# Side-chain swaps in a minibinder against a bacterial carbonic anhydrase

A tryptophan on one helix of a bacterial carbonic anhydrase offered a broad aromatic surface for binding, at a site that extended to helices rich in lysine and arginine. A three-helix minibinder of 67 residues was modelled against this site. All structures and binding outcomes reported here came from computation, not experiment.

Target sequence: MELSSQTEREPLLSPRSRYAGTPIEELLLFHNEGKDASGICERPQLIVSLCMDQRISLHLPEGFAYTLRTPGSRIQGLEFAVSYAIAMGEVRTLAIIGHTDCAMTKVKEVKRCFVRRLDTWHTGWSAKDALRHFNRWAPTFYIENIEQHVRIQADWISGIFPDLLVAPMIYQVEDHHLYLLEENGSSL

Starting binder sequence: NPFDYFDEGFVRFHRFLDYFLVYLLKHGGITYFEAEDIYDALIDSFVSWFDNDEDFDEELEEILDDD

Backbone model:
């Protein structure tokens, strides 16, 4: 008995995708499909927002992207960086990339450790200072659902820069691949 | 549990604020500058409300307790 499994190769993106022919498609070709990234780009083609997590590394040519890193790939608060890249780098595309296994989904669980370590490691902060800091900022960075979070961030920045092409994405740490979040029919 | 009360209230408030301001931004009800002003003012006010010295000191003592 012989099994023959030949599937026709599908295009990476539908020709009707809003991202077809854009730097988002190039990003997927470089990172997911292993397109040769040994070259150097003279100018960035897009902005890439990533989590600060060190496991998140993209296979891209040098100079291909402006790169922003925050806890959980939060873009709220980085509007100047985005506006600067638009104005001075002449980019018109932004990828917002959250990731699976993000520490910000568990930030509520680390309060004790955070406070004690900042106090113990001679940072110049007392435990009192550390607790005030945590209480002010941890809720801002807390992520209940990574896909919902990335969609909210994309909607936020799209509301500020309506002509910016924004792609909400997930980096799956388990397979090291990027996945576009499909547009669903629900409201905010 | 007083520690969970603070976190729960803050998270719910942040999510509400995120969705509400995004809606207004996308429908032209506010500008970015208005959204930032509203966000900062309400978050800072909410943080000030939760900076109750008695609850804060109790939480700090619990965090520093080795047991």
């Amino acid at each position: 008995m012989e099994l023959s499994s030949q599937t026709e190769r599908e295009p990476l993106l539908s020709p009707r995708s809003r991202y077809a022919g854009t730097p988002i498609e190039e990003l997927l070709l470089f990172h997911n499909e292993g397109k040769d990234a040994s070259g150097i780009c003279e100018r960035p083609q897009l902005i890439v927002s990533l989590c600060m997590d060190q496991r998140i590394s993209l296979h891209l040519p040098e100079g291909f992207a402006y790169t922003l890193r925050t806890p959980g790939s939060r873009i709220q608060g980085l509007e100047f960086a985005v506006s600067y890249a638009i104005a001075m780098g002449e980019v018109r595309t932004l990828a917002i990339i959250g990731h699976t296994d993000c520490a910000m989904t568990k930030v509520k669980e680390v309060k004790r450790c955070f406070v004690r370590r900042l106090d113990t490691w001679h940072t110049g902060w007392s435990a009192k200072d550390a607790l005030r800091h945590f209480n002010r900022w941890a809720p801002t960075f807390y992520i209940e659902n990574i896909e919902q979070h990335v969609r909210i961030q994309a909607d936020w920045i799209s509301g500020i820069f309506p002509d910016l092409l924004v792609a909400p994405m997930i980096y799956q740490v388990e397979d090291h691949h990027l996945y576009l979040l499909e547009e669903n029919g629900s409201s905010l | 549990n007083p520690f969970d009360y603070f976190d729960e209230g803050f998270v719910r408030f942040h999510r509400f604020l995120d969705y509400f301001l995004v809606y207004l931004l996308k429908h032209g009800g506010i500008t970015y500058f208005e959204a930032e002003d509203i966000y900062d003012a309400l978050i800072d006010s909410f943080v000030s409300w939760f900076d109750n010295d008695e609850d804060f000191d109790e939480e700090l003592e619990e965090i520093l307790d080795d047991d």

Initially, the binder's first helix lay across target Trp156 and Ile152, its second reached target Glu79 and Arg74, and its third met the basic region around target Lys111 and Arg112. Each design was built on and compared with the template, the best design up to that point. Swaps always refer to binder residues.

## Tyr32 to Phe and Glu62 to Tyr

With Tyr32 to Phe and Glu62 to Tyr, the modelled interface improved. In helix 2, Phe32 gave up the hydroxyl that had hydrogen-bonded to target Glu79 but kept its ring against Glu79 and Ile160. In helix 3, Tyr62 only grazed target Arg112, with which Glu62 had made a backbone hydrogen bond. These losses did not explain the gain, although they suggested that neither bond was essential. Both swaps entered the template.

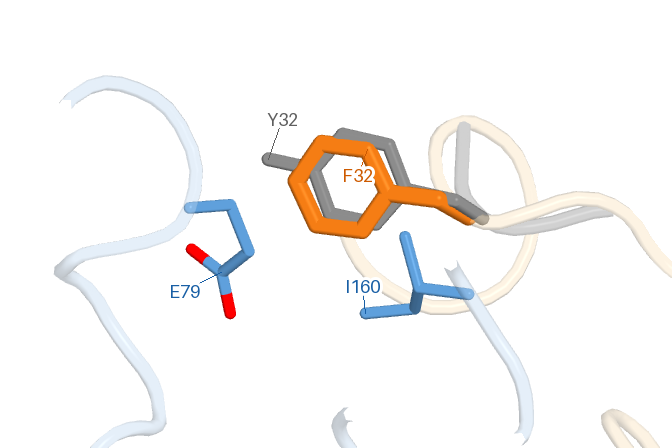
Tyr32 to Phe beside target Glu79 and Ile160, with the old side chain in gray, the new one in orange and target residues in blue. In every panel, a dashed line is a polar contact in that particular model; the text goes by what most predictions agree on, which may be fewer bonds.

## Glu59 to Arg and Asp66 to Gln

Glu59 to Arg with Asp66 to Gln gave a poorer predicted binder. Glu59, in helix 3, had formed a salt bridge with target Lys111 and touched Leu131, whereas Arg59 found no lasting partner. In the tail, Gln66 traded a salt bridge with target Arg116 for contact with Arg112. Removing acids from this basic region probably outweighed new polar contacts from helix 1. The template was retained.

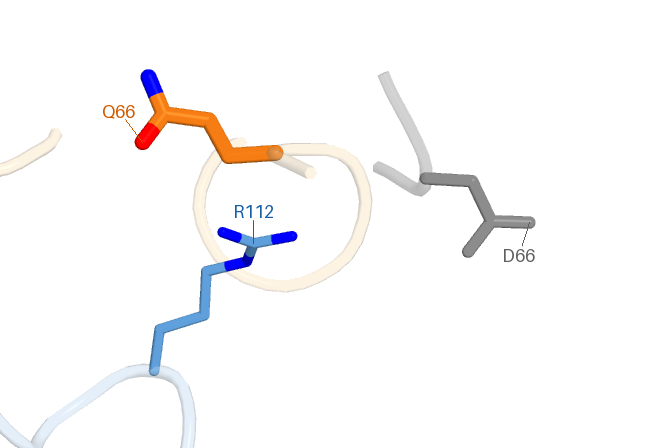
Asp66 to Gln near target Arg112, with the old binder laid onto the new pose.

## Asp18 to Met

Asp18 to Met, alone, came out ahead in the prediction. Asp18, in helix 1, had rested against target Ile152, and Met18 also reached Gln76 and Trp156. A flexible, nonpolar side chain plausibly suited this largely hydrophobic surface better than a carboxylate, which is costly to strip of water. Met18 was carried forward.

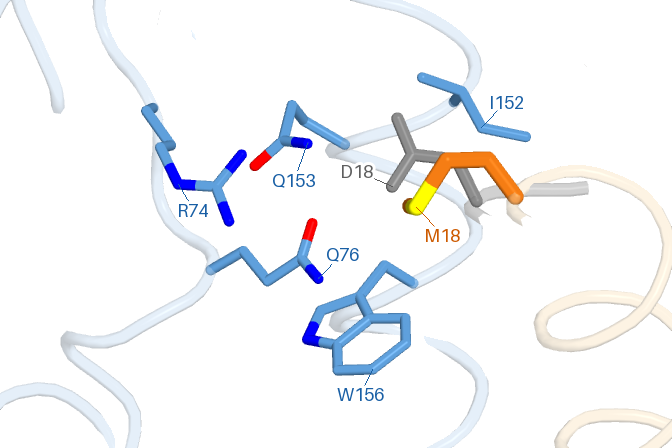
Asp18 to Met among target Arg74, Gln76, Ile152, Gln153 and Trp156.

## Tyr19 to Trp and Asp51 to Glu

Tyr19 to Trp with Asp51 to Glu left the modelled interface essentially unchanged. Trp19, in helix 1, contacted target Leu188, abandoning the tyrosine's hydrogen bond to Gln148 and its packing against Ile152. In a loop, Glu51 lost the aspartate's salt bridge with target Arg132. The new contact may have offset these losses, or none may have mattered much. Neither swap was kept.

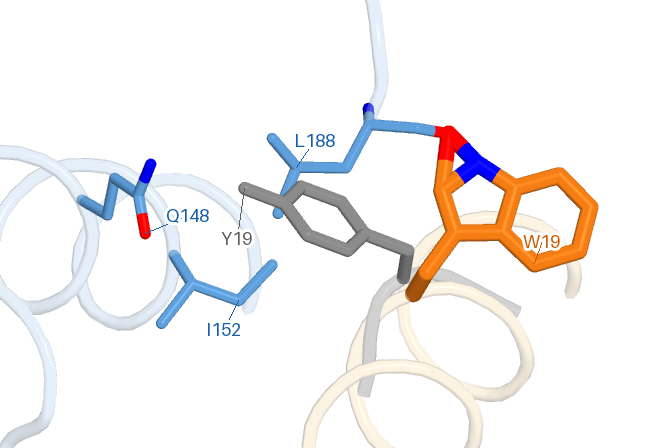
Tyr19 to Trp with target Gln148, Ile152 and Leu188.

## Phe3 to Asp, Tyr5 to Lys and Val22 to Thr

The design combining Phe3 to Asp, Tyr5 to Lys and Val22 to Thr was a better predicted binder. Near the N-terminus, Phe3 had only brushed target Lys111, while Asp3 hydrogen-bonded to Asn135. Lys5 relinquished the tyrosine's contacts with target Asn135 and Pro139. Thr22, similar in shape to valine, stayed against target Ile152, Asp155 and Trp156.

Elsewhere, binder Asp7 gained a salt bridge with target Lys111, and binder Phe10 reached Arg136 and Thr140. The start of helix 1 may have settled more favorably, but no single swap could be credited. All three joined the template.

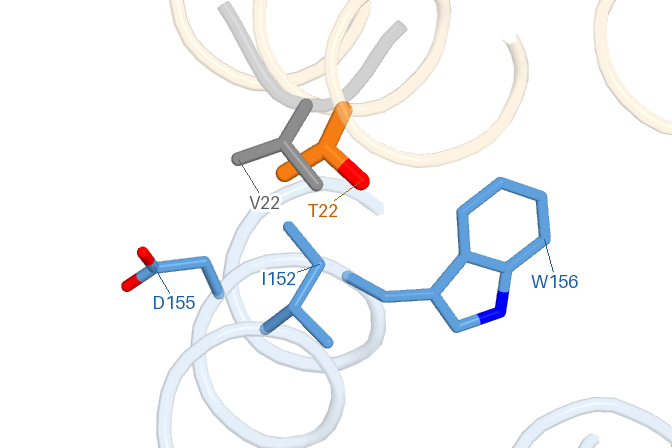
Val22 to Thr against target Ile152, Asp155 and Trp156.

## Ile43 to Leu

After Ile43 to Leu, the modelled interface deteriorated. This helix 2 position made only marginal contact, first with target Arg136 and then with Thr140. However, binder Asp3 and Asp7 lost their bonds to target Asn135 and Lys111, suggesting that the altered branching acted indirectly on helix 1. Ile43 stayed.

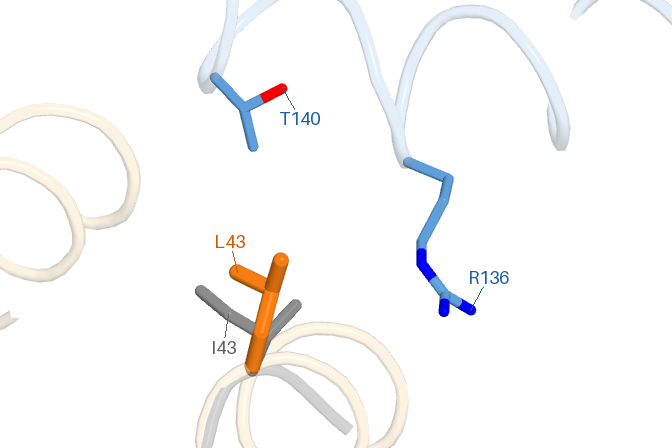
Ile43 to Leu near target Arg136 and Thr140.

## Lys26 to Arg, Asp53 to Gly and Asp65 to Glu

Lys26 to Arg, Asp53 to Gly and Asp65 to Glu together came out far behind in the prediction. Arg26, in helix 1, preserved the salt bridge with target Asp155, and Glu65, in the tail, added a backbone hydrogen bond with target Arg116. Gly53 lost only a faint contact with target Arg132, but glycine may have destabilized helix 3. Binder Asp3 and Phe10 also lost contacts. The swaps were discarded.

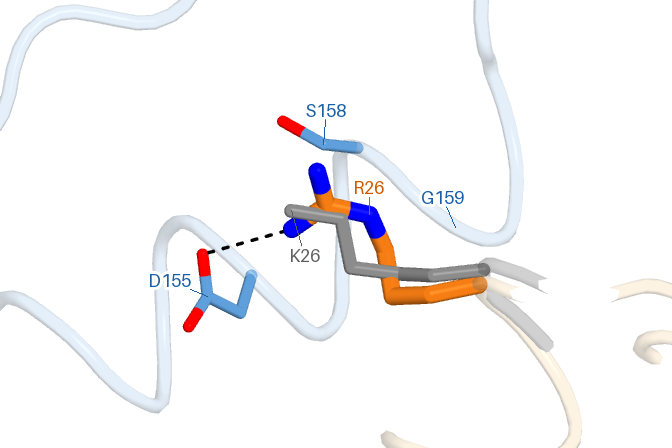
Lys26 to Arg beside target Asp155, Ser158 and Gly159.

## Leu25 to Phe, Lys26 to Tyr and Asp67 to Leu

Leu25 to Phe, Lys26 to Tyr and Asp67 to Leu produced a far poorer predicted binder, which could not be placed reliably on the target. In the template, Leu25 in helix 1 had fitted against target Trp156, Gly159 and Ile160, Lys26 had paired with Asp155, and terminal Asp67 had no consistent partner. Crowding by the aromatic rings and loss of the charge pair were possible causes, but without a reliable pose this remained conjecture. The template stood.

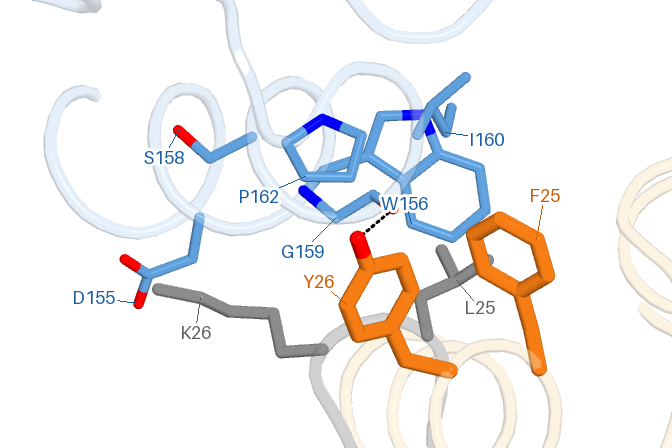
Leu25 to Phe and Lys26 to Tyr near target Asp155, Trp156, Ser158, Gly159, Ile160 and Pro162.

## Phe6 to Met, Ala35 to Leu and Leu60 to Arg

With Phe6 to Met, Ala35 to Leu and Leu60 to Arg, the modelled interface deteriorated sharply. Position 6, in helix 1, remained peripheral. Leu35, in helix 2, reached target Trp156 and Ile160, while binder Leu25 lost Trp156, suggesting competition for space. In helix 3, Leu60 had nestled against target Ala127, Lys128 and Leu131, but Arg60 hardly engaged them, perhaps because its charge was unwelcome beside the lysine. None was adopted.

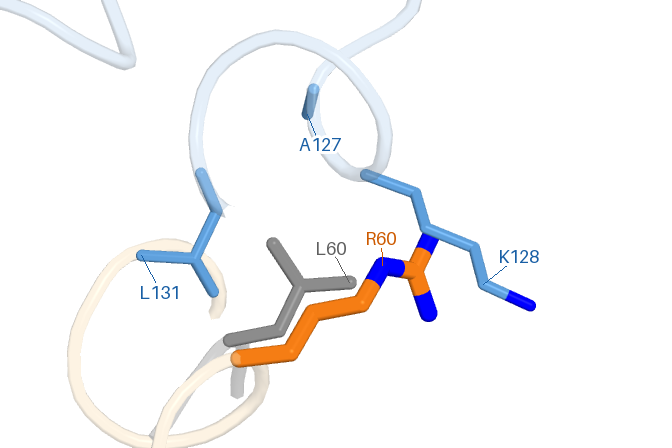
Leu60 to Arg with target Ala127, Lys128 and Leu131.

## Phe32 to Leu, Ala35 to Leu and Asp66 to Asn

Phe32 to Leu, Ala35 to Leu and Asp66 to Asn came out far behind the template in the prediction. The smaller Leu32 kept target Ile160 but lost Glu79, and Leu35 pressed against Trp156, which alanine had only skimmed. Neutral Asn66 could not maintain the salt bridge with target Arg116. Any of these may have contributed, and all were dropped.

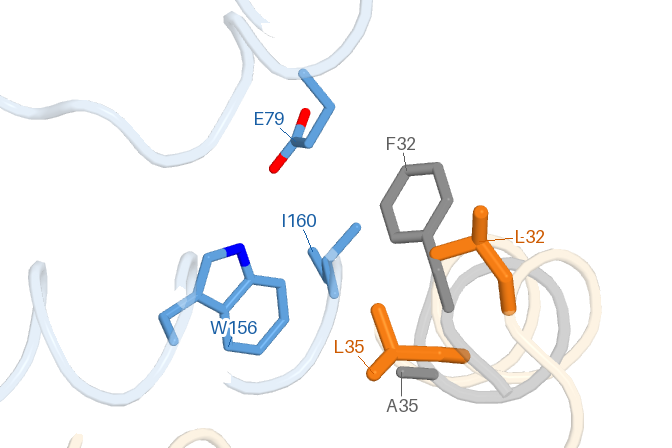
Phe32 to Leu and Ala35 to Leu beside target Glu79, Trp156 and Ile160.

## Leu25 to Met and Glu59 to Tyr

Leu25 to Met with Glu59 to Tyr made a much poorer predicted binder. Met25 retained the leucine's contacts with target Trp156, Gly159 and Ile160. Tyr59 still touched target Lys111 and Leu131, but a hydrogen bond replaced the salt bridge. Binder Asp7 also lost its salt bridge with Lys111, so weaker charge pairing there may have contributed. The template was unchanged.

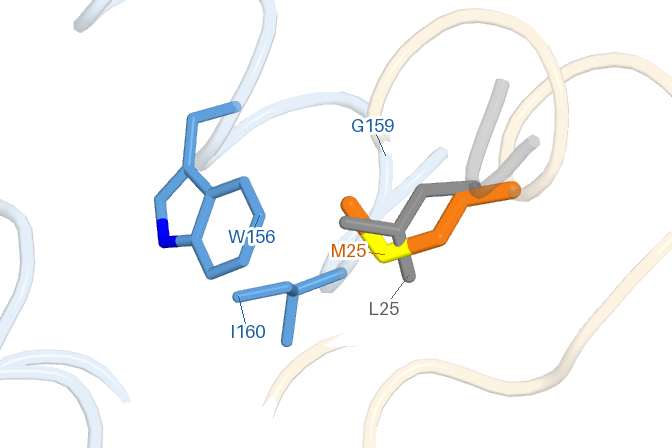
Leu25 to Met against target Trp156, Gly159 and Ile160.

## His14 to Gln, Asp53 to Pro and Leu64 to Val

The modelled interface deteriorated greatly with His14 to Gln, Asp53 to Pro and Leu64 to Val. In helix 1, Gln14 replaced packing against target Thr140 with hydrogen bonds to Thr140 and the Pro139 backbone. Pro53 had no steady partner, and the shorter Val64 lost target Ala127. Proline and valine both favor helices less than the residues they replaced here, so helix 3 may have suffered. These swaps were set aside.

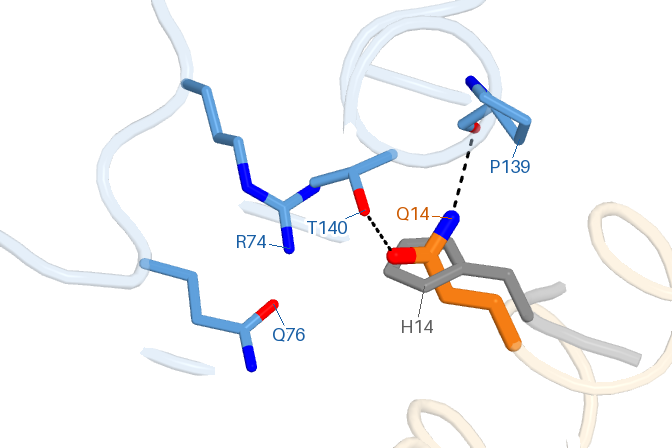
His14 to Gln with target Arg74, Gln76, Pro139 and Thr140.

## Ala35 to Ile, Asp44 to Ala and Glu59 to Lys

Ala35 to Ile, Asp44 to Ala and Glu59 to Lys yielded a far poorer predicted binder. In helix 2, Ile35 added bulk against target Trp156, and Ala44 lost a slight contact with Arg136. Lys59, like Arg59 earlier, made no stable contact, consistent with repulsion from target Lys111. None was carried forward.

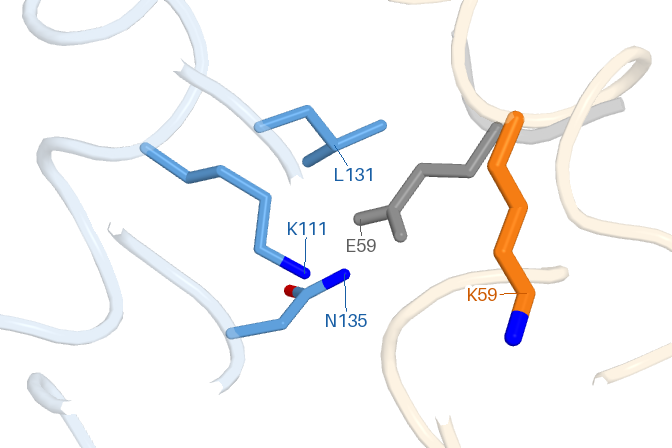
Glu59 to Lys near target Lys111, Leu131 and Asn135.

## Ile43 to Leu and Tyr62 to Glu

Ile43 to Leu with Tyr62 to Glu came out behind in the prediction. Glu62 restored the backbone hydrogen bond with target Arg112, while Leu43 stayed marginal and binder Asp3 and Asp7 again lost their bonds. The result resembled that of Leu43 alone, suggesting that position 62 mattered little. The template was kept.

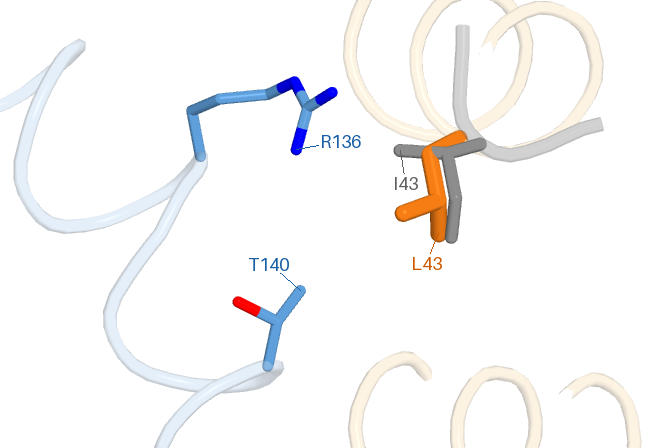
Ile43 to Leu beside target Arg136 and Thr140.

## Leu25 to Met

Leu25 to Met, alone, was a poorer predicted binder. The position's target partners were unchanged, but binder Asp3, Phe10 and Thr22 lost contacts, so branched leucine may have seated helix 1 better than flexible methionine. The decline was smaller than with Tyr59 present, implicating that swap in the earlier result. Leu25 was retained.

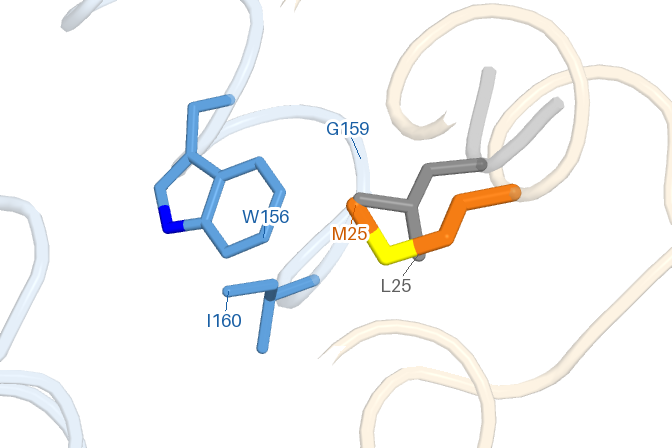
Leu25 to Met alongside target Trp156, Gly159 and Ile160.

## Final design and site requirements

The best design carried Phe3 to Asp, Tyr5 to Lys, Asp18 to Met, Val22 to Thr, Tyr32 to Phe and Glu62 to Tyr. It was a far better predicted binder than the start, with a confidently modelled interface.

Final binder sequence: NPDDKFDEGFVRFHRFLMYFLTYLLKHGGITFFEAEDIYDALIDSFVSWFDNDEDFDEELEYILDDD

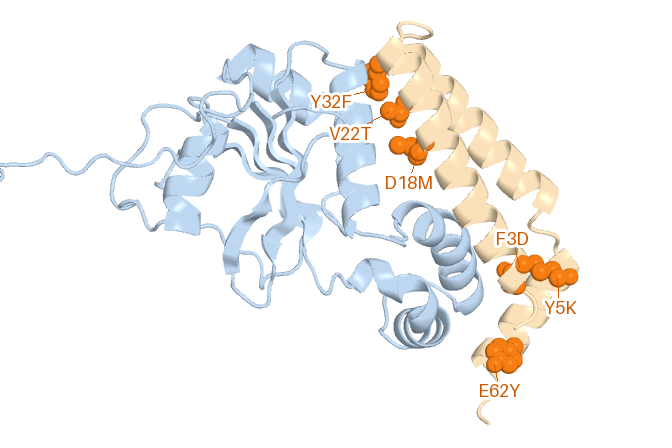
The final complex, with the target in pale blue, the binder in pale orange and side chains that differ from the start as orange spheres.

The predictions favored close, largely nonpolar coverage of target Trp156, Ile152 and Ile160 by binder Met18, Tyr19, Leu21, Thr22, Leu25 and Phe32. Single swaps supported methionine over aspartate at 18, leucine over methionine at 25 and, away from this patch, isoleucine over leucine at 43. Binder Phe10 covered target Pro139, while Phe56, Leu60 and Ile63 surrounded Leu131.

The favored charges complemented the target: binder Asp7 and Glu59 faced Lys111, Asp66 faced Arg116, Arg15 faced Glu144, and Lys26 faced Asp155. The hydrogen bond from binder Asp3 to target Asn135 appeared fragile, vanishing after many unrelated swaps.

On the less direct evidence of combined swaps, the predictions favored avoiding positive charge at binder positions 59 and 60, loss of the acids at 59 and 66, extra bulk at 35, aromatic rings at 25 and 26, and glycine or proline at 53.